# A nanobody against a Bacillota oxidoreductase

The target is an NAD(P)-dependent oxidoreductase from Bacillota, and the sequence used may represent just one domain.

Target sequence: MMKIGFIGVGVMGKGMVKNLCKANYDVSIYTRTKDKVLDILDQVTWCDSIKECVKDKDIIMTMVGFPKDVEEVYFESDGIIENVNPNSILIDFTTSTPCLSQKIYKICKDKQIFSLDAPVSGEILVH

Starting nanobody (VHH): QVQLQESGGGLVQAGGSLRLSCAASGSFFSDYPLDWDRQAPGKQRELVATIISGRHLYYADSVKGRFTISRDNAKNTVYLQMNSLKPEDTAVYYCNADQNVTPGYFIDYWGQGTQVTVSS

Computed backbone of the complex, before any changes:
Amino acid sequence: MMKIGFIGVGVMGKGMVKNLCKANYDVSIYTRTKDKVLDILDQVTWCDSIKECVKDKDIIMTMVGFPKDVEEVYFESDGIIENVNPNSILIDFTTSTPCLSQKIYKICKDKQIFSLDAPVSGEILVH
Amino acid sequence: QVQLQESGGGLVQAGGSLRLSCAASGSFFSDYPLDWDRQAPGKQRELVATIISGRHLYYADSVKGRFTISRDNAKNTVYLQMNSLKPEDTAVYYCNADQNVTPGYFIDYWGQGTQVTVSS
Repeated sequence: MMKIGFIGVGVMGKGMVKNLCKANYDVSIYTRTKDKVLDILDQVTWCDSIKECVKDKDIIMTMVGFPKDVEEVYFESDGIIENVNPNSILIDFTTSTPCLSQKIYKICKDKQIFSLDAPVSGEILVH
Repeated sequence: QVQLQESGGGLVQAGGSLRLSCAASGSFFSDYPLDWDRQAPGKQRELVATIISGRHLYYADSVKGRFTISRDNAKNTVYLQMNSLKPEDTAVYYCNADQNVTPGYFIDYWGQGTQVTVSS
């Protein structure tokens, strides 16, 4: 079973997590505000830190707000790059800058981690 | 437009130190991500160190703790301080800067390289 660590569970991120659970993936999540994801906690494994969320995963997915947030979750000392296992696949769905995406790619290549950027096309759920 | 010129390479005994410099000419902007890469004979070019945003740095595992990347924006210069050098550090060292042009496109700039040779 594919193990997924998902970081950044805002509006669009929660939608993606729900779809992954419907597809019967083993999903662990980390996000800053647990109160915003209480409705899905019975479907996922909650993680208190990025380190916990990325440990022993096949795929790491990120869906955060801005390029600065991407930089923080990837490169802080308690972030993804310092804590992810080799041979993991990283997919960033955030709309990031080309240079930041290139740096993530070069660093992942150096660490034998596969990386992709797949910016979401901007489909918005309207209430 | 940016032109990059590396300097400070040379021959050094194992355990020694060198400081590489990368001078930028033309327009240079302090928020450009900056790298040092290296290429040994017969090998692929590999990442050595990078300045991602001025606050976040990355070092390849093979050089972590021995090499330090830094930037002096007043001089438009990036440095690589190399301590405890090993024969396996022998390579041509290249400076690289990346510039975002549009949301989907960037330009990278490379220097000509400087040779570092570490004798046993």

The site is mostly helical. On the target, acidic Glu71 and Glu76 accompany nonpolar Phe75 and Ile107, while another stretch presents Pro98, Cys99, Gln102 and the basic Lys103 and Lys106. The nanobody meets this surface with its three binding loops, CDR1 to CDR3, and some framework residues. Numbering is sequential along each chain and follows no antibody scheme.

All structures and binding outcomes here are computational estimates, and none has been measured. Each variant is built from and compared with the reference, the best design so far, initially the starting nanobody. Mutated positions always belong to the binder.

## 1. Positions 34 and 50

With isoleucine in place of Leu34 and glutamine in place of Thr50, the variant comes out far behind in the prediction. Leu34 in CDR1 and Thr50 in CDR2 only graze target Lys103, and Thr50 also brushes target Ile107. The variant has no reliable pose, and such marginal contacts do not explain the loss.

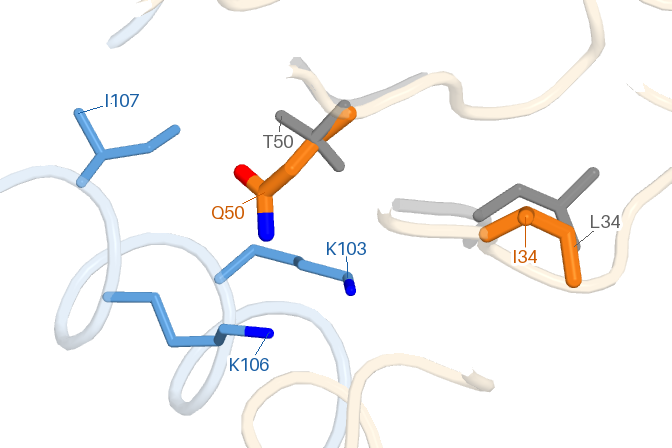
Gln50 and Ile34, overlaid on the reference pose near target Lys103, Lys106 and Ile107, with old side chains gray, new ones orange and target residues blue. Throughout, dashed lines are the polar contacts of just the one model drawn; some don't hold up in repeat predictions, and the text doesn't count them.

## 2. Positions 35, 55, 58 and 106

This variant has phenylalanine in place of Asp35, lysine in place of Arg55, arginine in place of Tyr58 and methionine in place of Phe106. The modelled interface deteriorates sharply, leaving no dependable pose. Phenylalanine cannot reproduce Asp35's salt bridges to target Lys103 and Lys106, and the aromatic rings lying against target Ile107 and Pro98 are also gone. Any of these changes could contribute.

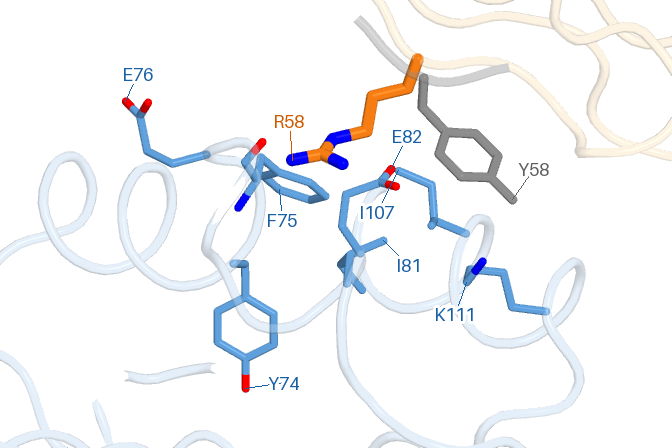
Arginine in place of Tyr58, overlaid on the reference pose near target Phe75, Ile81, Ile107 and Lys111.

## 3. Position 56

Arginine in place of His56 is expected to reduce affinity greatly. This CDR2 histidine hydrogen-bonds to target Glu71 and Glu76 and rests against target Phe75. A positive charge might seem suited to the glutamates, but no convincing pose emerges, suggesting that the compact ring matters more than charge.

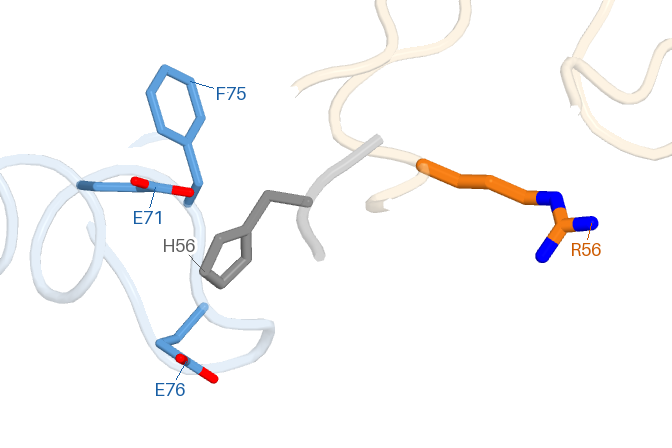
Arginine in place of His56, overlaid on the reference pose beside target Glu71, Phe75 and Glu76.

## 4. Position 55

Methionine in place of Arg55 comes out behind in the prediction. Arg55, in CDR2, lies near target Lys68, a like charge. Methionine removes that potential repulsion, yet the variant cannot be placed with confidence. Neutralizing this position is apparently not enough.

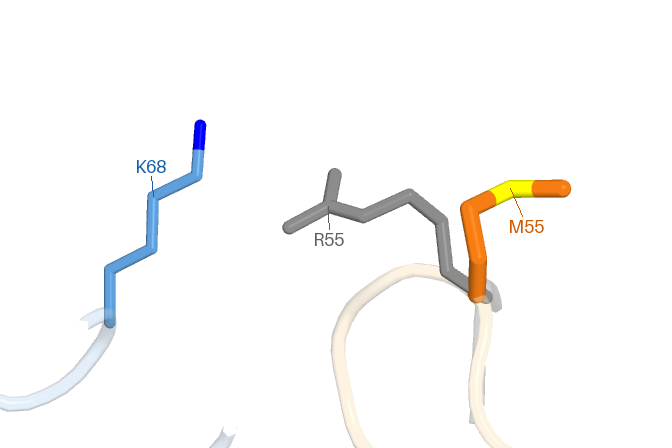
Methionine in place of Arg55, with target Lys68.

## 5. Positions 56 and 100

With asparagine in place of His56 and leucine in place of Asn100, the modelled interface deteriorates severely. Asparagine can hydrogen-bond but lacks the ring that meets target Phe75. In CDR3, Asn100 bonds to the backbone of target Cys99, which a leucine side chain cannot do. The pose is uncertain, and the two effects cannot be separated.

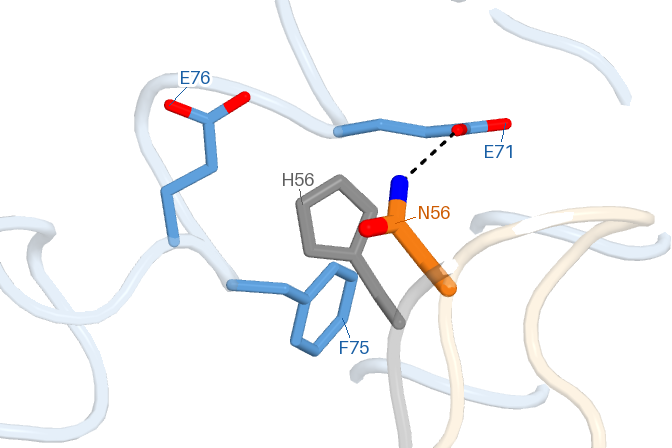
Asparagine in place of His56, with target Glu71, Phe75 and Glu76.

## 6. Position 56

Methionine in place of His56 falls far behind in the prediction, with no trustworthy pose. It offers nonpolar surface for target Phe75 but no side-chain hydrogen-bond donor for the target glutamates. Histidine probably suits this spot because it supplies both in one rigid group.

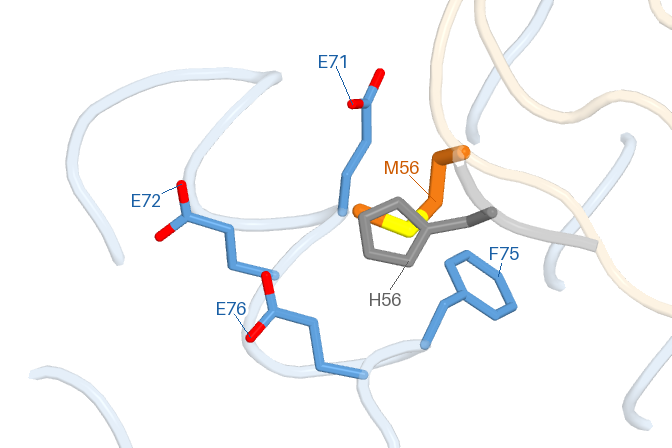
Methionine in place of His56, with target Glu71, Glu72, Phe75 and Glu76.

## 7. Positions 55 and 58

Lysine in place of Arg55, together with arginine in place of Tyr58, is expected to reduce affinity sharply. No credible pose results even with Asp35 and Phe106 intact. Tyr58, in CDR2, lies against target Ile107 and Lys111 and hydrogen-bonds to target Asp110. Arginine would bring positive charge toward Lys111, while Lys55 preserves the like charge near target Lys68. Neither mutation is tested alone.

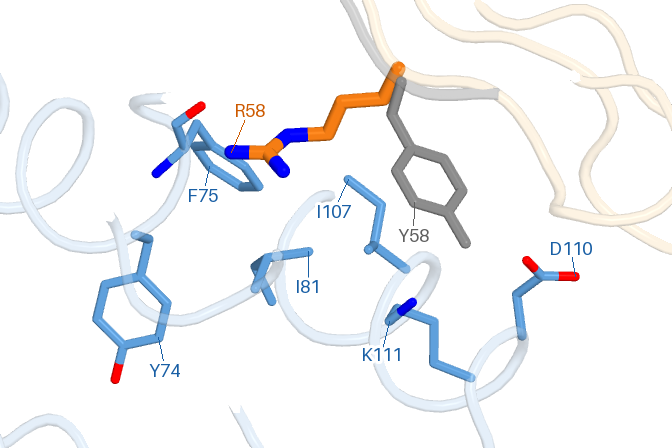
Arginine in place of Tyr58, overlaid on the reference pose near target Phe75, Ile107, Asp110 and Lys111.

## 8. Position 98

The modelled interface deteriorates greatly with tryptophan in place of Asp98. This CDR3 aspartate touches target Cys99 and forms a salt bridge with target Lys103. The variant finds no secure pose, plausibly because a bulky neutral ring both removes the charge pairing and crowds the site.

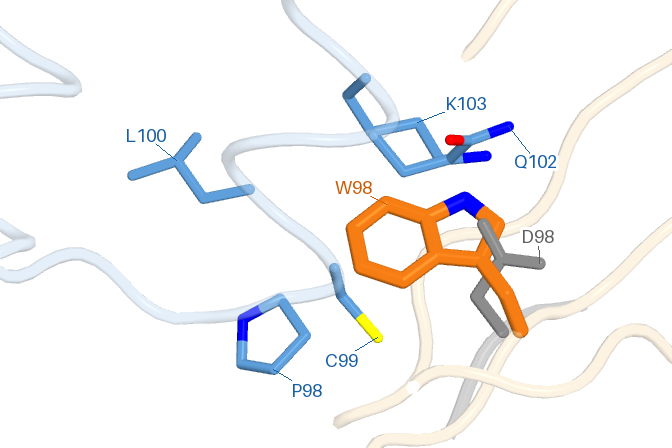
Tryptophan in place of Asp98, overlaid on the reference pose near target Pro98, Cys99, Gln102 and Lys103.

## 9. Positions 52, 53, 103 and 105

Here phenylalanine stands in place of Ile52, leucine in place of Ser53, lysine in place of Pro103 and isoleucine in place of Tyr105. The variant comes out far behind in the prediction and lacks a reliable pose. Ile52 sits against target Glu71, Phe75 and Ile107, and Ser53 makes a hydrogen bond to Glu71 that leucine's side chain cannot. The two CDR3 residues only skim target Pro98, though losing proline could loosen the loop. No single cause can be assigned.

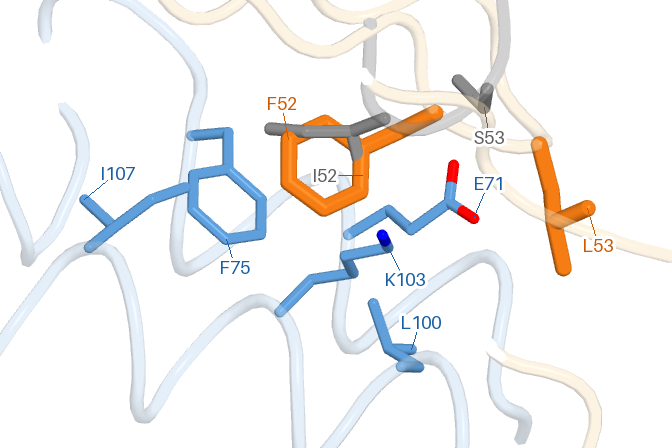
Phe52 and Leu53 in place of isoleucine and serine, with target Glu71, Phe75, Leu100, Lys103 and Ile107.

## 10. Positions 33 and 100

A large reduction in affinity is expected from arginine in place of Pro33 and aspartate in place of Asn100. Pro33, in CDR1, rests on target Lys103, where arginine may be repelled. Aspartate keeps roughly the shape of Asn100 beside target Cys99 but adds charge. With no dependable pose, their individual effects are unresolved.

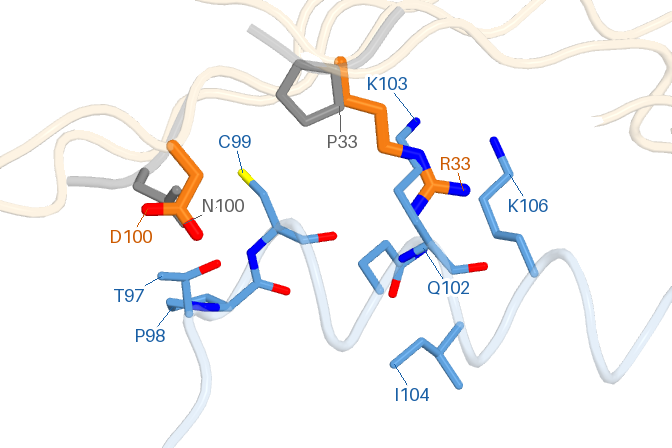
Asp100 and Arg33, overlaid on the reference pose near target Thr97, Cys99, Lys103 and Lys106.

## 11. Positions 52, 55, 100 and 106

This variant combines phenylalanine in place of Ile52, glycine in place of Arg55, aspartate in place of Asn100 and tyrosine in place of Phe106. It comes out ahead in the prediction and becomes the reference, carrying all four mutations forward.

Phe52 keeps the isoleucine's contacts and extends to target Leu100 and Lys103. Gly55 removes the charge near target Lys68 and may let the loop turn more easily. The backbone of binder Gly54 now bonds to target Glu71, although the hydrogen bonds from Ser53 to Glu71 and from His56 to target Glu76 disappear. Asp100 retains the bond to target Cys99's backbone and adds contact with target Pro98. Tyr106 gives up Cys99 but hydrogen-bonds to target Gln102, while binder Tyr32 picks up Cys99.

The credit belongs to the set. Phe52 and Asp100 each appeared in a losing combination, so their company evidently matters.

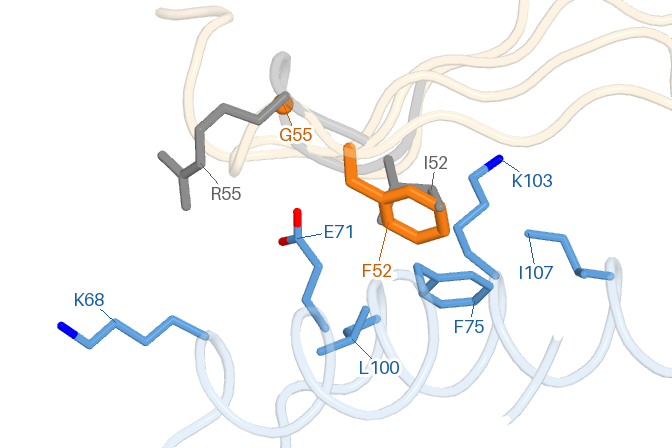
Phe52 and Gly55 in place of isoleucine and arginine, with target Lys68, Glu71, Phe75, Leu100 and Lys103.

## 12. Positions 33 and 100

With phenylalanine in place of Pro33 and tyrosine in place of Asp100, the modelled interface deteriorates markedly. The original residues are small and lie close against target Lys103 and Cys99, respectively. No convincing pose remains, perhaps because the rings are too large or the bond to the Cys99 backbone is lost.

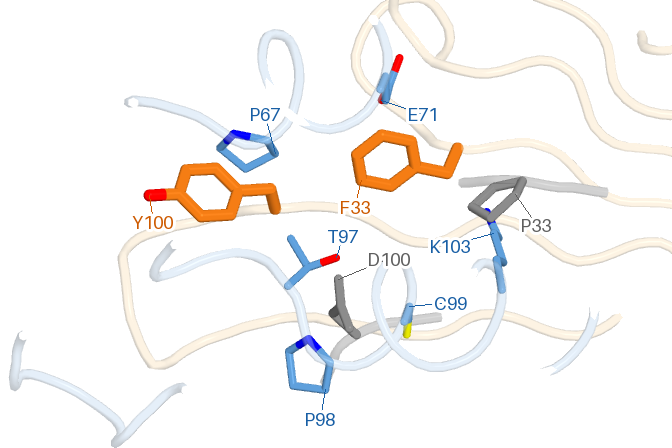
Phe33 and Tyr100 in place of proline and aspartate, with target Thr97, Pro98, Cys99 and Lys103.

## 13. Positions 56 and 106

Lysine in place of His56 and valine in place of Tyr106 put the variant far behind in the prediction. Lys56 touches target Glu71 and Glu72 but loses the hydrogen bond to Glu71 and the packing against target Phe75 and Glu76. Val106 stays against target Pro98 and Gln102 and reaches Cys99, but cannot hydrogen-bond to Gln102. Both mutations give up a ring and a polar bond, and either may be costly.

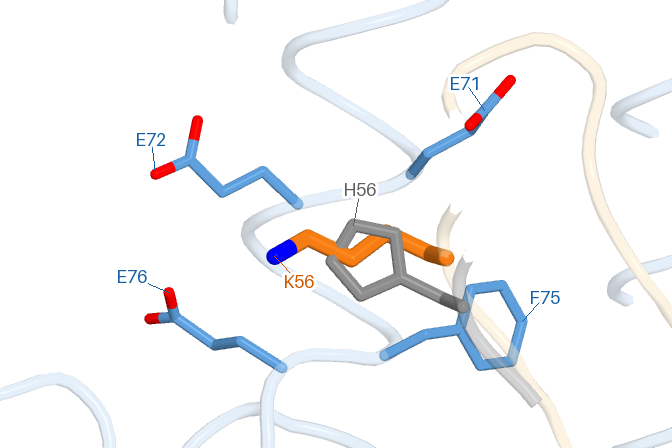
Lysine in place of His56, with target Glu71, Glu72, Phe75 and Glu76.

## 14. Positions 32 and 100

Phenylalanine in place of Tyr32, with asparagine in place of Asp100, is expected to reduce affinity greatly. Both original residues touch target Cys99. The mutations remove only a hydroxyl and a charge, and asparagine bonded to Cys99 in the starting design. The contacts do not explain why the pose becomes unreliable.

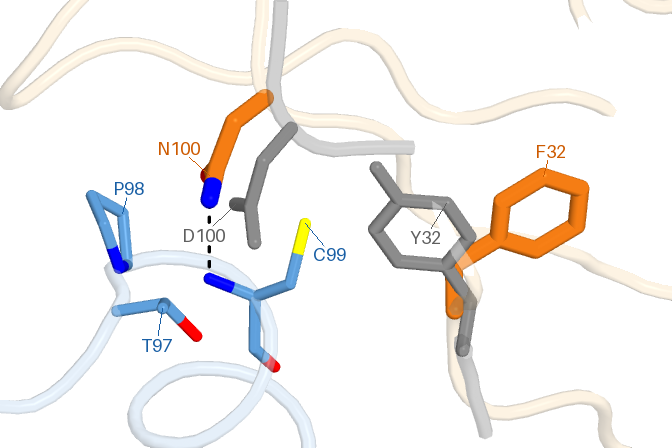
Asn100 and Phe32 in place of aspartate and tyrosine, with target Thr97, Pro98 and Cys99.

## 15. Position 50

Aspartate in place of Thr50 comes out behind in the prediction. Whereas threonine grazes target Ile107, aspartate forms a salt bridge with target Lys103. Binder Asp61 also gains a salt bridge to target Lys111, and His56 a backbone bond to target Glu71. However, Lys103 loses its packing with binder Asp35 and its hydrogen bond with binder Asn96, and Tyr32 leaves target Cys99. Another acid beside an already paired lysine may not repay the cost of shedding its water.

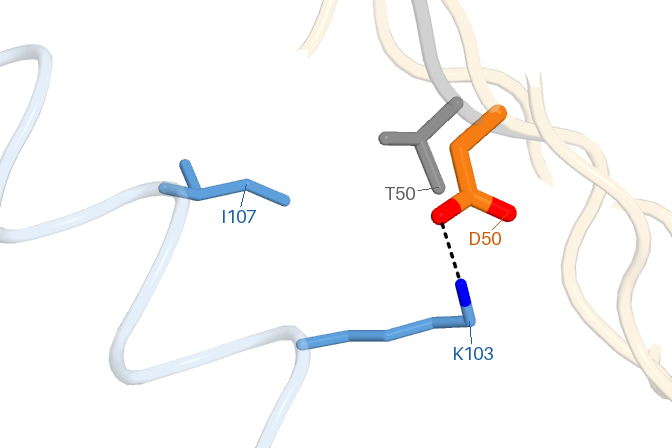
Aspartate in place of Thr50, with target Lys103 and Ile107.

## 16. Positions 32 and 52

The modelled interface deteriorates steeply with histidine in place of Tyr32 and glutamine in place of Phe52, and the pose is uncertain. Phe52 covers target Phe75, Leu100 and Ile107, a nonpolar patch that probably suits glutamine poorly. Altering the Tyr32 contact with target Cys99 may also contribute.

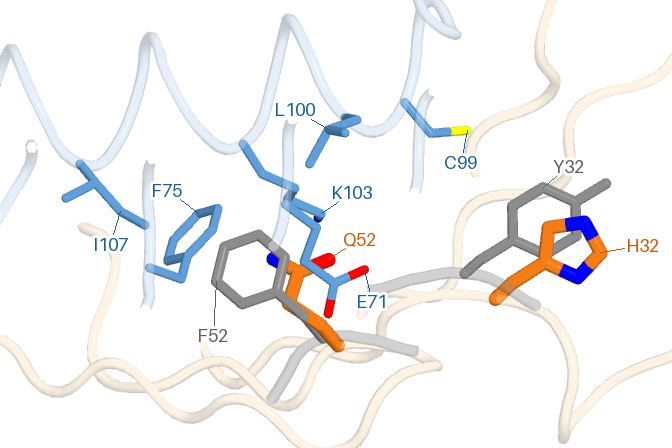
Gln52 and His32 in place of phenylalanine and tyrosine, with target Phe75, Cys99, Leu100 and Ile107.

## 17. Position 33

Isoleucine in place of Pro33 is expected to enhance affinity, and this variant becomes the reference. Proline rests on target Lys103 alone, whereas isoleucine also reaches target Cys99 and Leu100, apparently filling nonpolar space without the charge of arginine or the bulk of phenylalanine. The backbones of Gly55 and His56 gain bonds to target Glu71, and Asp100 gains one to target Thr97. These gains seem to outweigh the packing lost between Tyr32 and Cys99, Phe52 and target Ile107, and Tyr58 and target Lys111.

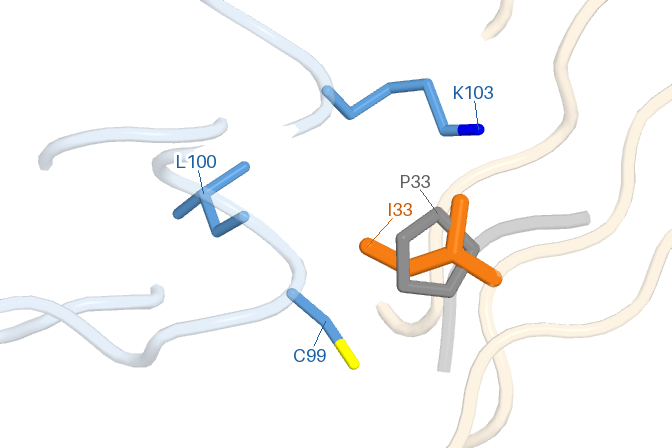
Isoleucine in place of Pro33, with target Cys99, Leu100 and Lys103.

## 18. Positions 98 and 104

With glutamate in place of Asp98 and serine in place of Gly104, the modelled interface improves, and both mutations are kept. Glu98 preserves the contact with target Cys99 and the salt bridge to target Lys103. Ser104, like glycine, only brushes target Pro98, and binder Asp35 no longer packs against Lys103. The contacts do not account for the gain; a better reach for glutamate or a stiffer CDR3 are possibilities.

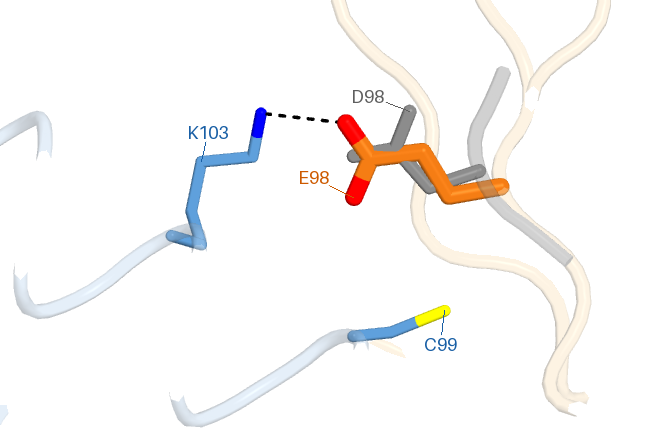
Glutamate in place of Asp98, with target Cys99 and Lys103.

## What the predictions favor

Variant 18 is the best design overall, far ahead of the start in the prediction and with a confidently modelled interface. It carries Ile33, Phe52, Gly55, Glu98, Asp100, Ser104 and Tyr106.

Final sequence: QVQLQESGGGLVQAGGSLRLSCAASGSFFSDYILDWDRQAPGKQRELVATIFSGGHLYYADSVKGRFTISRDNAKNTVYLQMNSLKPEDTAVYYCNAEQDVTPSYYIDYWGQGTQVTVSS

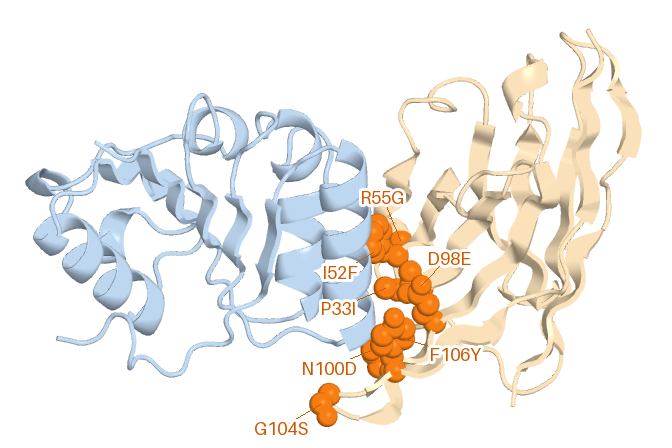
The final complex, with the target pale blue, the binder pale orange and side chains that differ from the start as orange spheres.

In CDR2, the predictions favor rings against target Phe75: Phe52, which also reaches target Leu100, and His56 and Tyr58, the latter extending to target Ile81 and Ile107. Target Glu71 takes hydrogen bonds from the histidine and from the backbone of binder residues 54 to 56, a turn that accommodates glycine at 55.

Target Lys103 is met by acids at binder positions 35 and 98, and framework Asp61 pairs with target Lys111. Around target Cys99, the models favor a medium-sized nonpolar residue at binder position 33, a short hydrogen-bond acceptor at 100, and a ring at 106 lying against target Pro98 and Gln102. Of the retained mutations, only Ile33 is shown to help on its own.

The predictions argue against replacing His56, putting tryptophan at 98 or methionine at 55, and adding an acid at 50. Less certainly, because those mutations came in groups, they also disfavor arginine at 33 or 58, glutamine at 52 and large rings at 33 or 100.